Minibinder edits against Fusarium NIS1

The target was the secreted protein NIS1 from Fusarium.

Target sequence: MRFSIAAASTALLALAEARITGIKVPKEIAVGEPFEAIIVRENYIQSVFDSSIVFGYAPEAQYPGTIGQIADSFALGKAESNKVEPLKKKLTIPEGTKGQGLITAALFSIYGASGSPTISEYNVTVTFGDKTSDEYVSSS

Starting binder sequence: DDDDDDEEDEDEEAARRRRRRGLLREMERLLADISGFNPNQRQILAALLRVAKKDFLENDDEEYFRQNAKLFRAFYQRWKKEAEEAEQQ

Co-folded model of the target and the binder:
């Protein structure tokens, strides 16, 4: 039974198509030290070309719905498009950032056969300080 | 003396680099003309250009570079039209 219906449903969800749906980062981040950001991916019915993702950071009081200051940027491309496995990228936040703030991301993609340009934005509230937590928090 | 395939690979690499540089200059030229764009739009285009500049230095993937430039151009043209329409009120 499990291998019949549930496997078929999982196989449909595991089609070759996928998209990025968010990011996860440590709840507390040591500035000046590298940490891993996790790019979350899920099955999707349409094909996606994920071109680039840009990570930023900002003190909470300063963030007006923009990316803030750039932490790093990564080309993705065909090799990292339409995959369901989480993607990990190392980031470092410059020293001098302290207190509650945001890790931000802007993802630039082309959706579907018609080539629809799309920007996706993700934000995660974190605490910048002198230690990096094992606990991760998800973007909204 | 080394008369092997490295010269052929360098010529092809130089051609790809020249084409990518042309796309990069186009993006720079467009970003110089963003009158009427809101701050978020300006930041997004700046981020796309920054990614392209980093990719230009680190990689030799013309297809990726073309697609990134296509995204930049698409967002630019969309927002340029919006800015012109807003000016006419």
């Amino acid at each position: 039974m499990r291998f019949s219906i549930a496997a078929a449903s999982t196989a449909l969800l595991a089609l070759a198509e996928a998209r990025i749906t968010g990011i996860k980062v440590p709840k507390e981040i040591a500035v000046g030290e590298p940490f891993e950001a996790i790019i979350v991916r899920e099955n999707y019915i349409q094909s996606v070309f994920d071109s680039s993702i840009v990570f930023g950071y900002a003190p909470e009081a300063q963030y007006p719905g923009t990316i803030g200051q750039i932490a790093d940027s990564f080309a993705l491309g065909k090799a990292e498009s339409n995959k369901v496995e989480p993607l990990k990228k190392k980031l470092t936040i410059p020293e001098g950032t302290k207190g509650q703030g945001l890790i931000t991301a802007a993802l630039f993609s082309i959706y579907g056969a018609s080539g629809s340009p799309t920007i996706s934005e993700y934000n995660v509230t974190v605490t910048f300080g002198d230690k990096t937590s094992d606990e991760y928090v998800s973007s909204s | 003396d080394d008369d092997d395939d490295d010269e052929e690979d360098e010529d092809e690499e130089a051609a790809r680099r020249r084409r990518r540089r042309g796309l990069l200059r186009e993006m720079e030229r467009l970003l110089a003309d963003i009158s009427g764009f809101n701050p978020n739009q300006r930041q997004i285009l700046a981020a796309l250009l920054r990614v392209a500049k980093k990719d230009f230095l680190e990689n030799d993937d013309e297809e990726y570079f073309r697609q990134n430039a296509k995204l930049f151009r698409a967002f630019y043209q969309r927002w340029k039209k919006e800015a012109e329409e807003a000016e006419q009120q």

All structures and binding outcomes here were computed predictions, and none was measured in an experiment.

The first candidate combined p.Leu48Val and p.Lys54His and was predicted to bind worse than the starting design, which remained the reference (the best design so far). Both edits lay in the binder's second helix. Val48 still touched target Phe108, as leucine had, and neither residue at position 54 made a steady contact. Farther away, binder Tyr64 lost its hydrogen bonds to target Ser52 and the Ser51 backbone. The shorter valine may have changed how the helix sat, but the two edits were not separated.

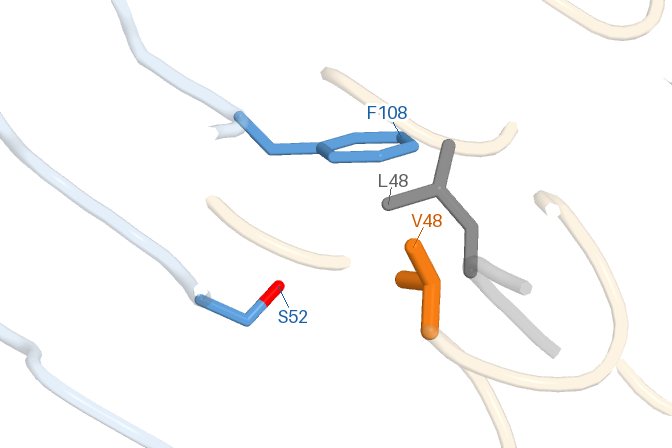
The p.Leu48Val edit beside target Ser52 and Phe108, with the old side chain in gray, the new one in orange and target residues in blue. Throughout, dashed lines are the polar contacts of just the one model drawn; the discussion ignores those that don't recur across predictions.

With p.Leu71Val, in the third helix, the binder was predicted to bind worse. Leu71 had nestled against target Phe108, Ser109, Ile110 and Pro117, whereas valine reached only Phe108 and Ile110. Binder Lys70 gained a hydrogen bond to the backbone of target Gly115, but this apparently did not make up for leaving a largely hydrophobic patch underfilled. Leucine stayed.

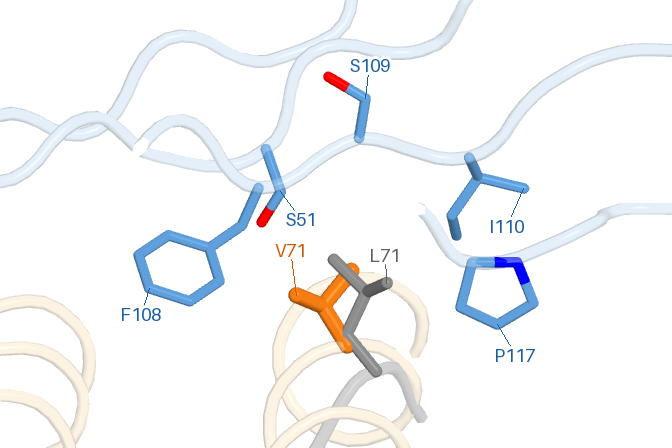
The p.Leu71Val edit among target Ser51, Phe108, Ser109, Ile110 and Pro117.

A candidate carrying p.Tyr64Glu and p.Asn68His, both in the third helix, was predicted to bind better and became the reference. Tyr64 had lain against target Phe49, Ser51, Ala75 and Gly77, with hydrogen bonds to Ser51 and Ser52. Glutamate kept only Phe49 of these, but reached target Lys78 and hydrogen-bonded to its backbone. Asn68 had bonded to both serines; histidine kept the Ser51 bond and added packing against Phe49 and Ser51.

Elsewhere, binder Asp61 formed a salt bridge with target Lys78, binder Lys54 and Lys70 met target Ala75 and Ile110 respectively, and binder Ala47 left target Val54. Acidic residues near the target's lysine and a ring against its phenylalanine were both plausible benefits, so neither edit could take the credit alone.

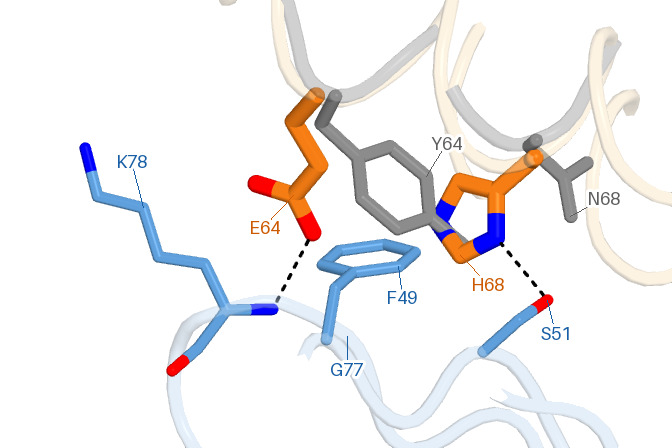
The p.Tyr64Glu and p.Asn68His edits near target Phe49, Ser51, Gly77 and Lys78, with the old binder laid onto the new pose.

The edit p.Leu48Ile gave a candidate that was predicted to bind worse, and it was dropped. Isoleucine rested on target Phe108 just as leucine had, so the contacts did not explain the loss. Like the valine tried earlier, isoleucine branches next to the backbone, which may have suited this helical site less well.

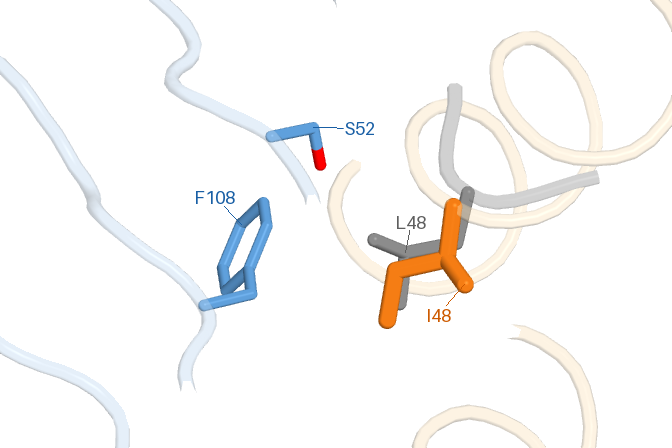
Binder position 48 with p.Leu48Ile, next to target Ser52 and Phe108.

Next came p.Gln67Lys, in the third helix, which was predicted to bind better and was carried forward. Glutamine and lysine both lay against target Phe49 and Ile110, and no new contact accounted for the gain. Possibly the longer hydrocarbon stretch of lysine covered these nonpolar side chains better while its charged tip stayed in water.

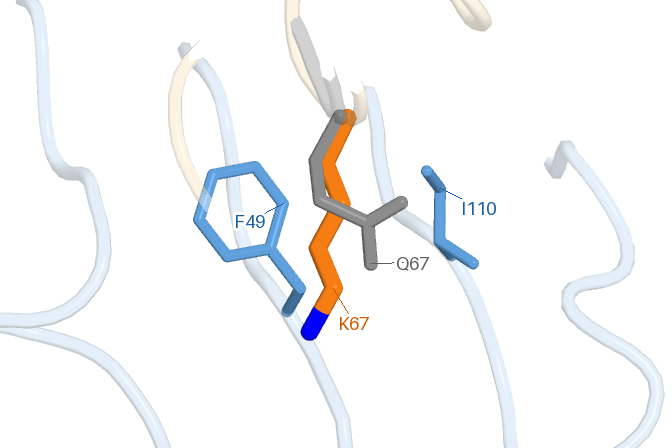
The p.Gln67Lys edit alongside target Phe49 and Ile110.

The candidate with p.Val51Tyr, in the second helix, was predicted to bind far worse. Valine had touched target Ser52 and Ala75. Tyrosine kept both and added packing and hydrogen bonds with target Ser73 and Phe74, so the contacts alone did not explain the result. The large ring may have crowded a close-fitting part of the interface, at a cost the extra bonds could not repay. Valine was retained.

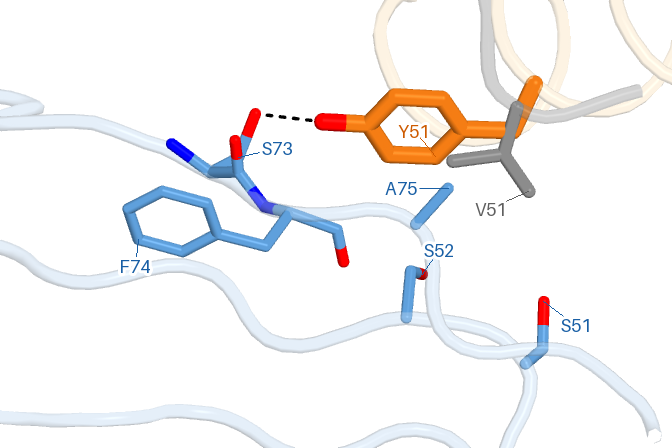
The p.Val51Tyr edit with target Ser51, Ser52, Ser73, Phe74 and Ala75.

When p.Leu48Ile was paired with p.Lys70Pro, the binder was predicted to bind far worse, and neither edit was kept. In the reference, Leu48 touched target Phe108, while Lys70 lay along target Ile110 and Pro117 and hydrogen-bonded to the Gly115 backbone. The candidate could not be placed reliably on the target. Because p.Leu48Ile alone had cost less in an earlier reference, proline probably added to the damage: it removed the lysine side chain and, lacking a backbone amide hydrogen, could have distorted the third helix.

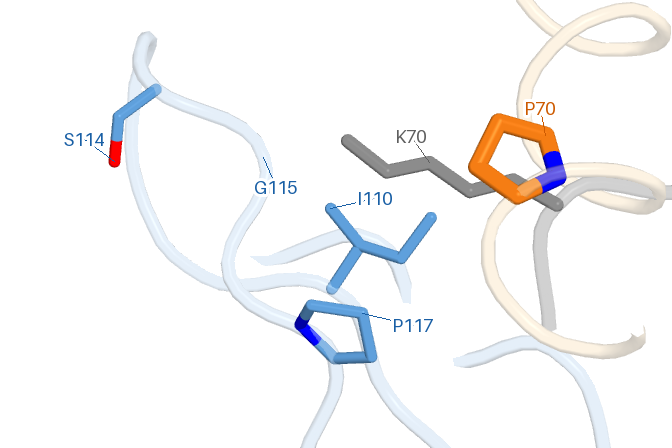
The p.Lys70Pro edit near target Ile110, Ser114, Gly115 and Pro117.

Another pair, p.Ile44Pro with p.Leu71Lys, was predicted to bind far worse and was discarded. Ile44, in the second helix, had packed against target Ile67 and Phe108, and Leu71 had filled the patch between target Phe108 and Pro117. No trustworthy bound arrangement emerged after the edits. Either a proline in the helix or a charge in the hydrophobic patch might have been enough.

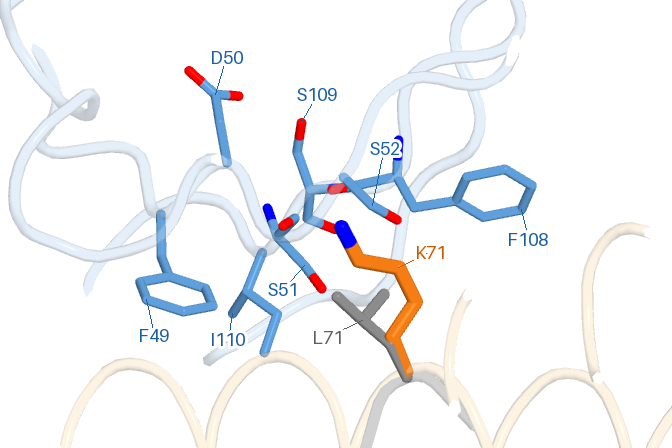
The p.Leu71Lys edit, with the candidate laid onto the earlier design's pose, near target residues including Phe49, Ser51, Phe108 and Ile110.

With p.Ile44Val alone, the design was predicted to bind far worse, leaving the reference unchanged. Valine is only a carbon shorter than isoleucine, yet the binder no longer had a well-defined position on the target. This suggested that the side chain needed enough reach to span target Ile67 and Phe108.

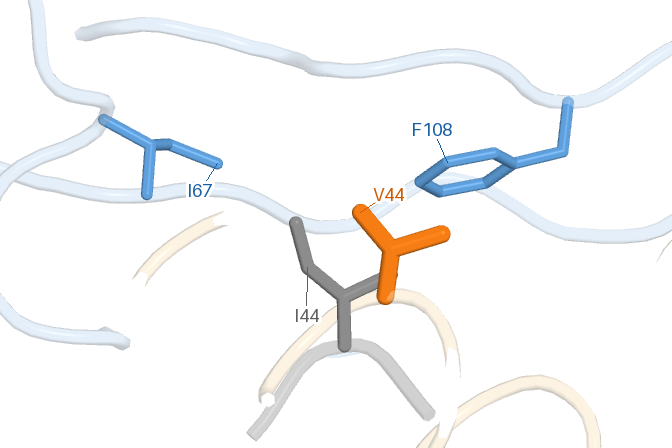
The p.Ile44Val edit facing target Ile67 and Phe108.

At the same position, p.Ile44Leu was predicted to bind better, and this candidate became the reference. Leucine kept the contacts with target Ile67 and Phe108, and neighbouring binder Gln43 regained a hydrogen bond to the backbone of target Gly68 that the starting design had made. Leucine matches isoleucine in size but branches farther from the backbone, which may have let the helix settle more comfortably.

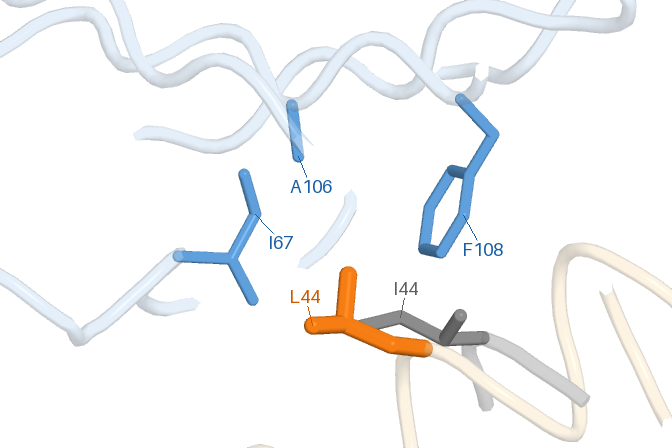
The p.Ile44Leu edit facing target Ile67, Ala106 and Phe108.

Together, p.Gln43Arg and p.Phe72Tyr left predicted binding about the same and were not adopted. Arginine reproduced glutamine's hydrogen bond to the target Gly68 backbone and its packing on target Ile70. Position 72, in the third helix, had no lasting contact with either ring. Several packing contacts shifted elsewhere, with no evident net effect.

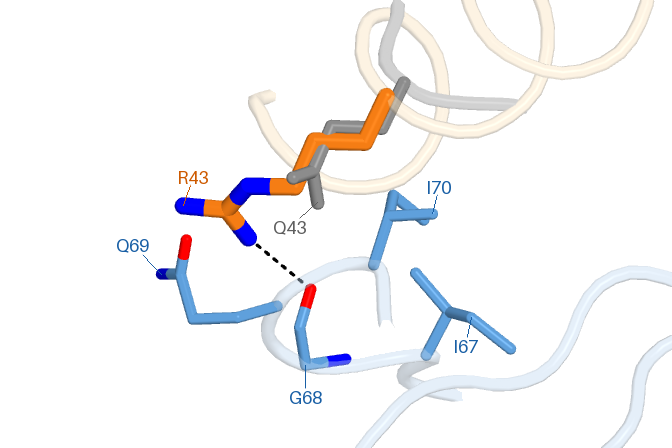
The p.Gln43Arg edit beside target Ile67, Gly68, Gln69 and Ile70.

The p.Leu44Phe candidate was predicted to bind far worse, so leucine stayed. Where leucine had fitted against target Ile67 and Phe108, phenylalanine yielded no dependable model of the complex. Taken with the valine result, this pointed to a site with narrow limits on size and shape, where being hydrophobic was not enough.

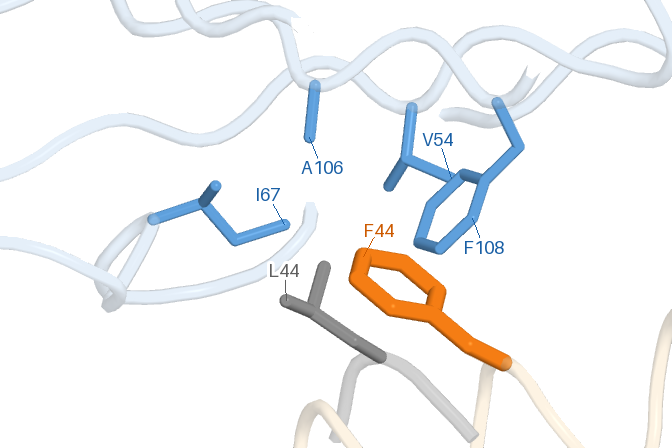
The p.Leu44Phe edit among target Val54, Ile67, Ala106 and Phe108.

Tried by itself, p.Gln43Arg was predicted to bind about as well as the reference, which was kept. Arginine again preserved the bond to the target Gly68 backbone and the contact with target Ile70, this time also leaning on Gly68. Both side chains can donate a hydrogen bond, and the added charge seemed to bring no advantage.

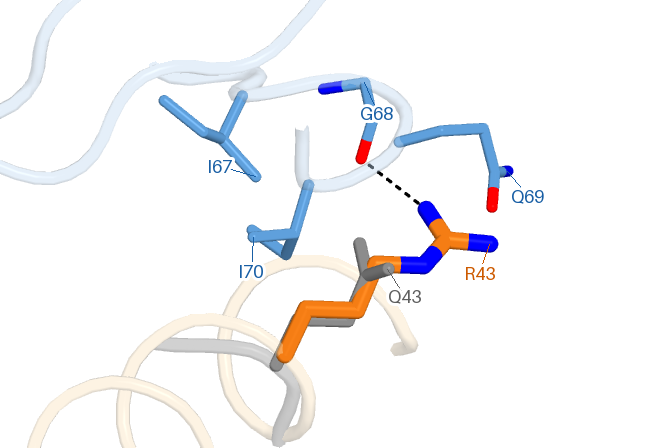
Binder position 43 with p.Gln43Arg, along target Ile67 through Ile70.

The edit p.Gln43Met produced a binder that was predicted to bind worse, and it was set aside. Methionine still touched target Ile70 but lost the hydrogen bond to Gly68. Packing also shifted elsewhere, with binder Asp55 and Phe56 leaving target Ala75. Since arginine had kept the bond and been tolerated, the missing donor was the likeliest cause.

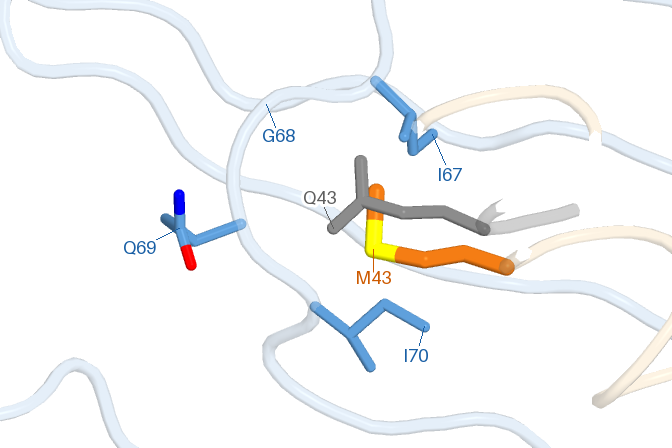
The p.Gln43Met edit along target Ile67, Gly68, Gln69 and Ile70.

For p.Asp55Phe, in the second helix, predicted binding was essentially unchanged, and aspartate remained. Asp55 had touched only target Ala75, whereas the ring extended to Leu76 and Gly77 as well. Among other shifts, however, binder Phe56 lost its own contacts with Ala75 and Gly77. One phenylalanine appeared simply to have taken the other's place.

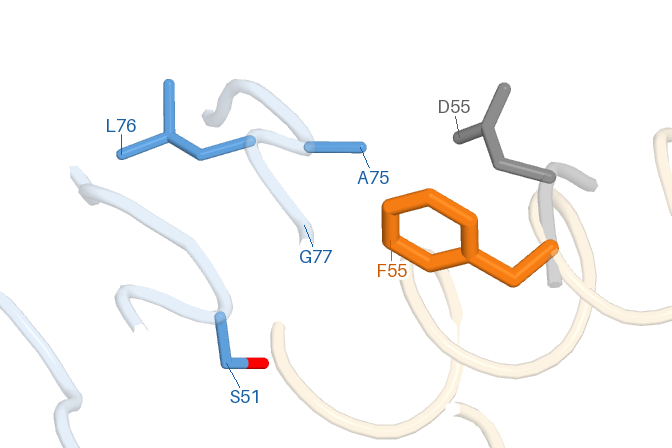
The p.Asp55Phe edit near target Ser51, Ala75, Leu76 and Gly77, with the old binder laid onto the new pose.

A candidate with p.Leu71Arg was predicted to bind far worse and was not carried forward. Leucine had covered target Phe108, Ser109, Ile110 and Pro117, and with arginine the binder found no convincing placement. As with the earlier lysine, burying a long, charged side chain on this mostly nonpolar surface was probably too costly.

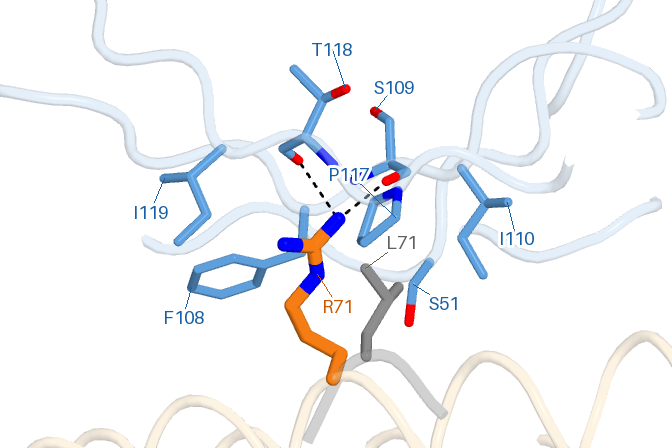
The p.Leu71Arg edit among target residues including Phe108, Ser109, Ile110 and Pro117.

In the first helix, p.Glu7Asn made no appreciable difference to predicted binding, and the reference stood. Neither glutamate nor asparagine held a contact with the target, consistent with a position away from the interface.

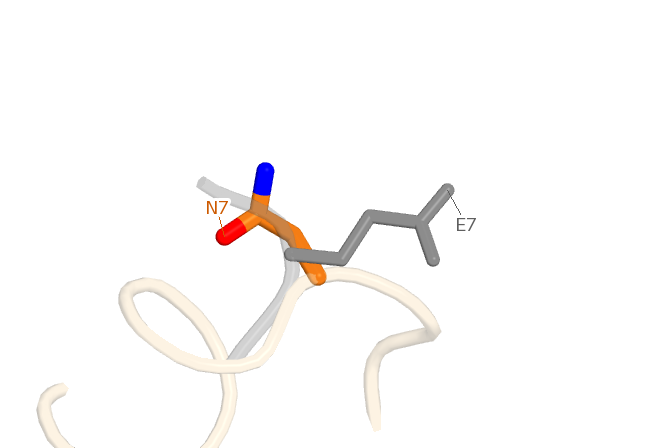
The p.Glu7Asn edit, with no target residue near enough to be drawn.

The best design overall carried p.Ile44Leu, p.Tyr64Glu, p.Gln67Lys and p.Asn68His. It was predicted to bind far better than the starting design, and its interface was modelled with confidence.

Final binder sequence: DDDDDDEEDEDEEAARRRRRRGLLREMERLLADISGFNPNQRQLLAALLRVAKKDFLENDDEEEFRKHAKLFRAFYQRWKKEAEEAEQQ

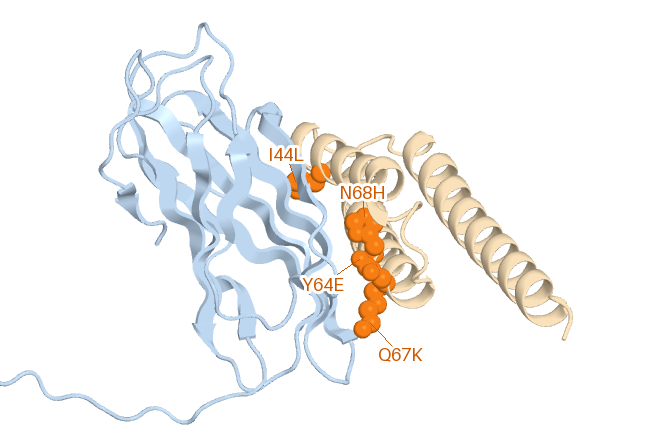
The whole final complex, with the target in pale blue, the binder in pale orange and the side chains that differ from the start as orange spheres.

The predictions favored a binder whose second and third helices presented closely fitted hydrophobic side chains around target Phe108. Leucine was the best residue tried at binder positions 44, 48 and 71, and the unedited Phe75 joined them. Around this core, the predictions preferred a hydrogen-bond donor at 43 for the target Gly68 backbone, a compact valine at 51, and lysine at 67 across target Phe49 and Ile110. Glu64 and His68 were favored as a pair near target Phe49 and Ser51, while binder Asp61 and Glu63 formed salt bridges with target Lys78 in the final model.

The predictions argued against shrinking or enlarging position 44, branching next to the backbone at 48, a bulky ring at 51, a shorter or positively charged residue at 71, and probably proline in either contacting helix. Extra contacts alone, as at 51 and 55, did not improve predicted binding.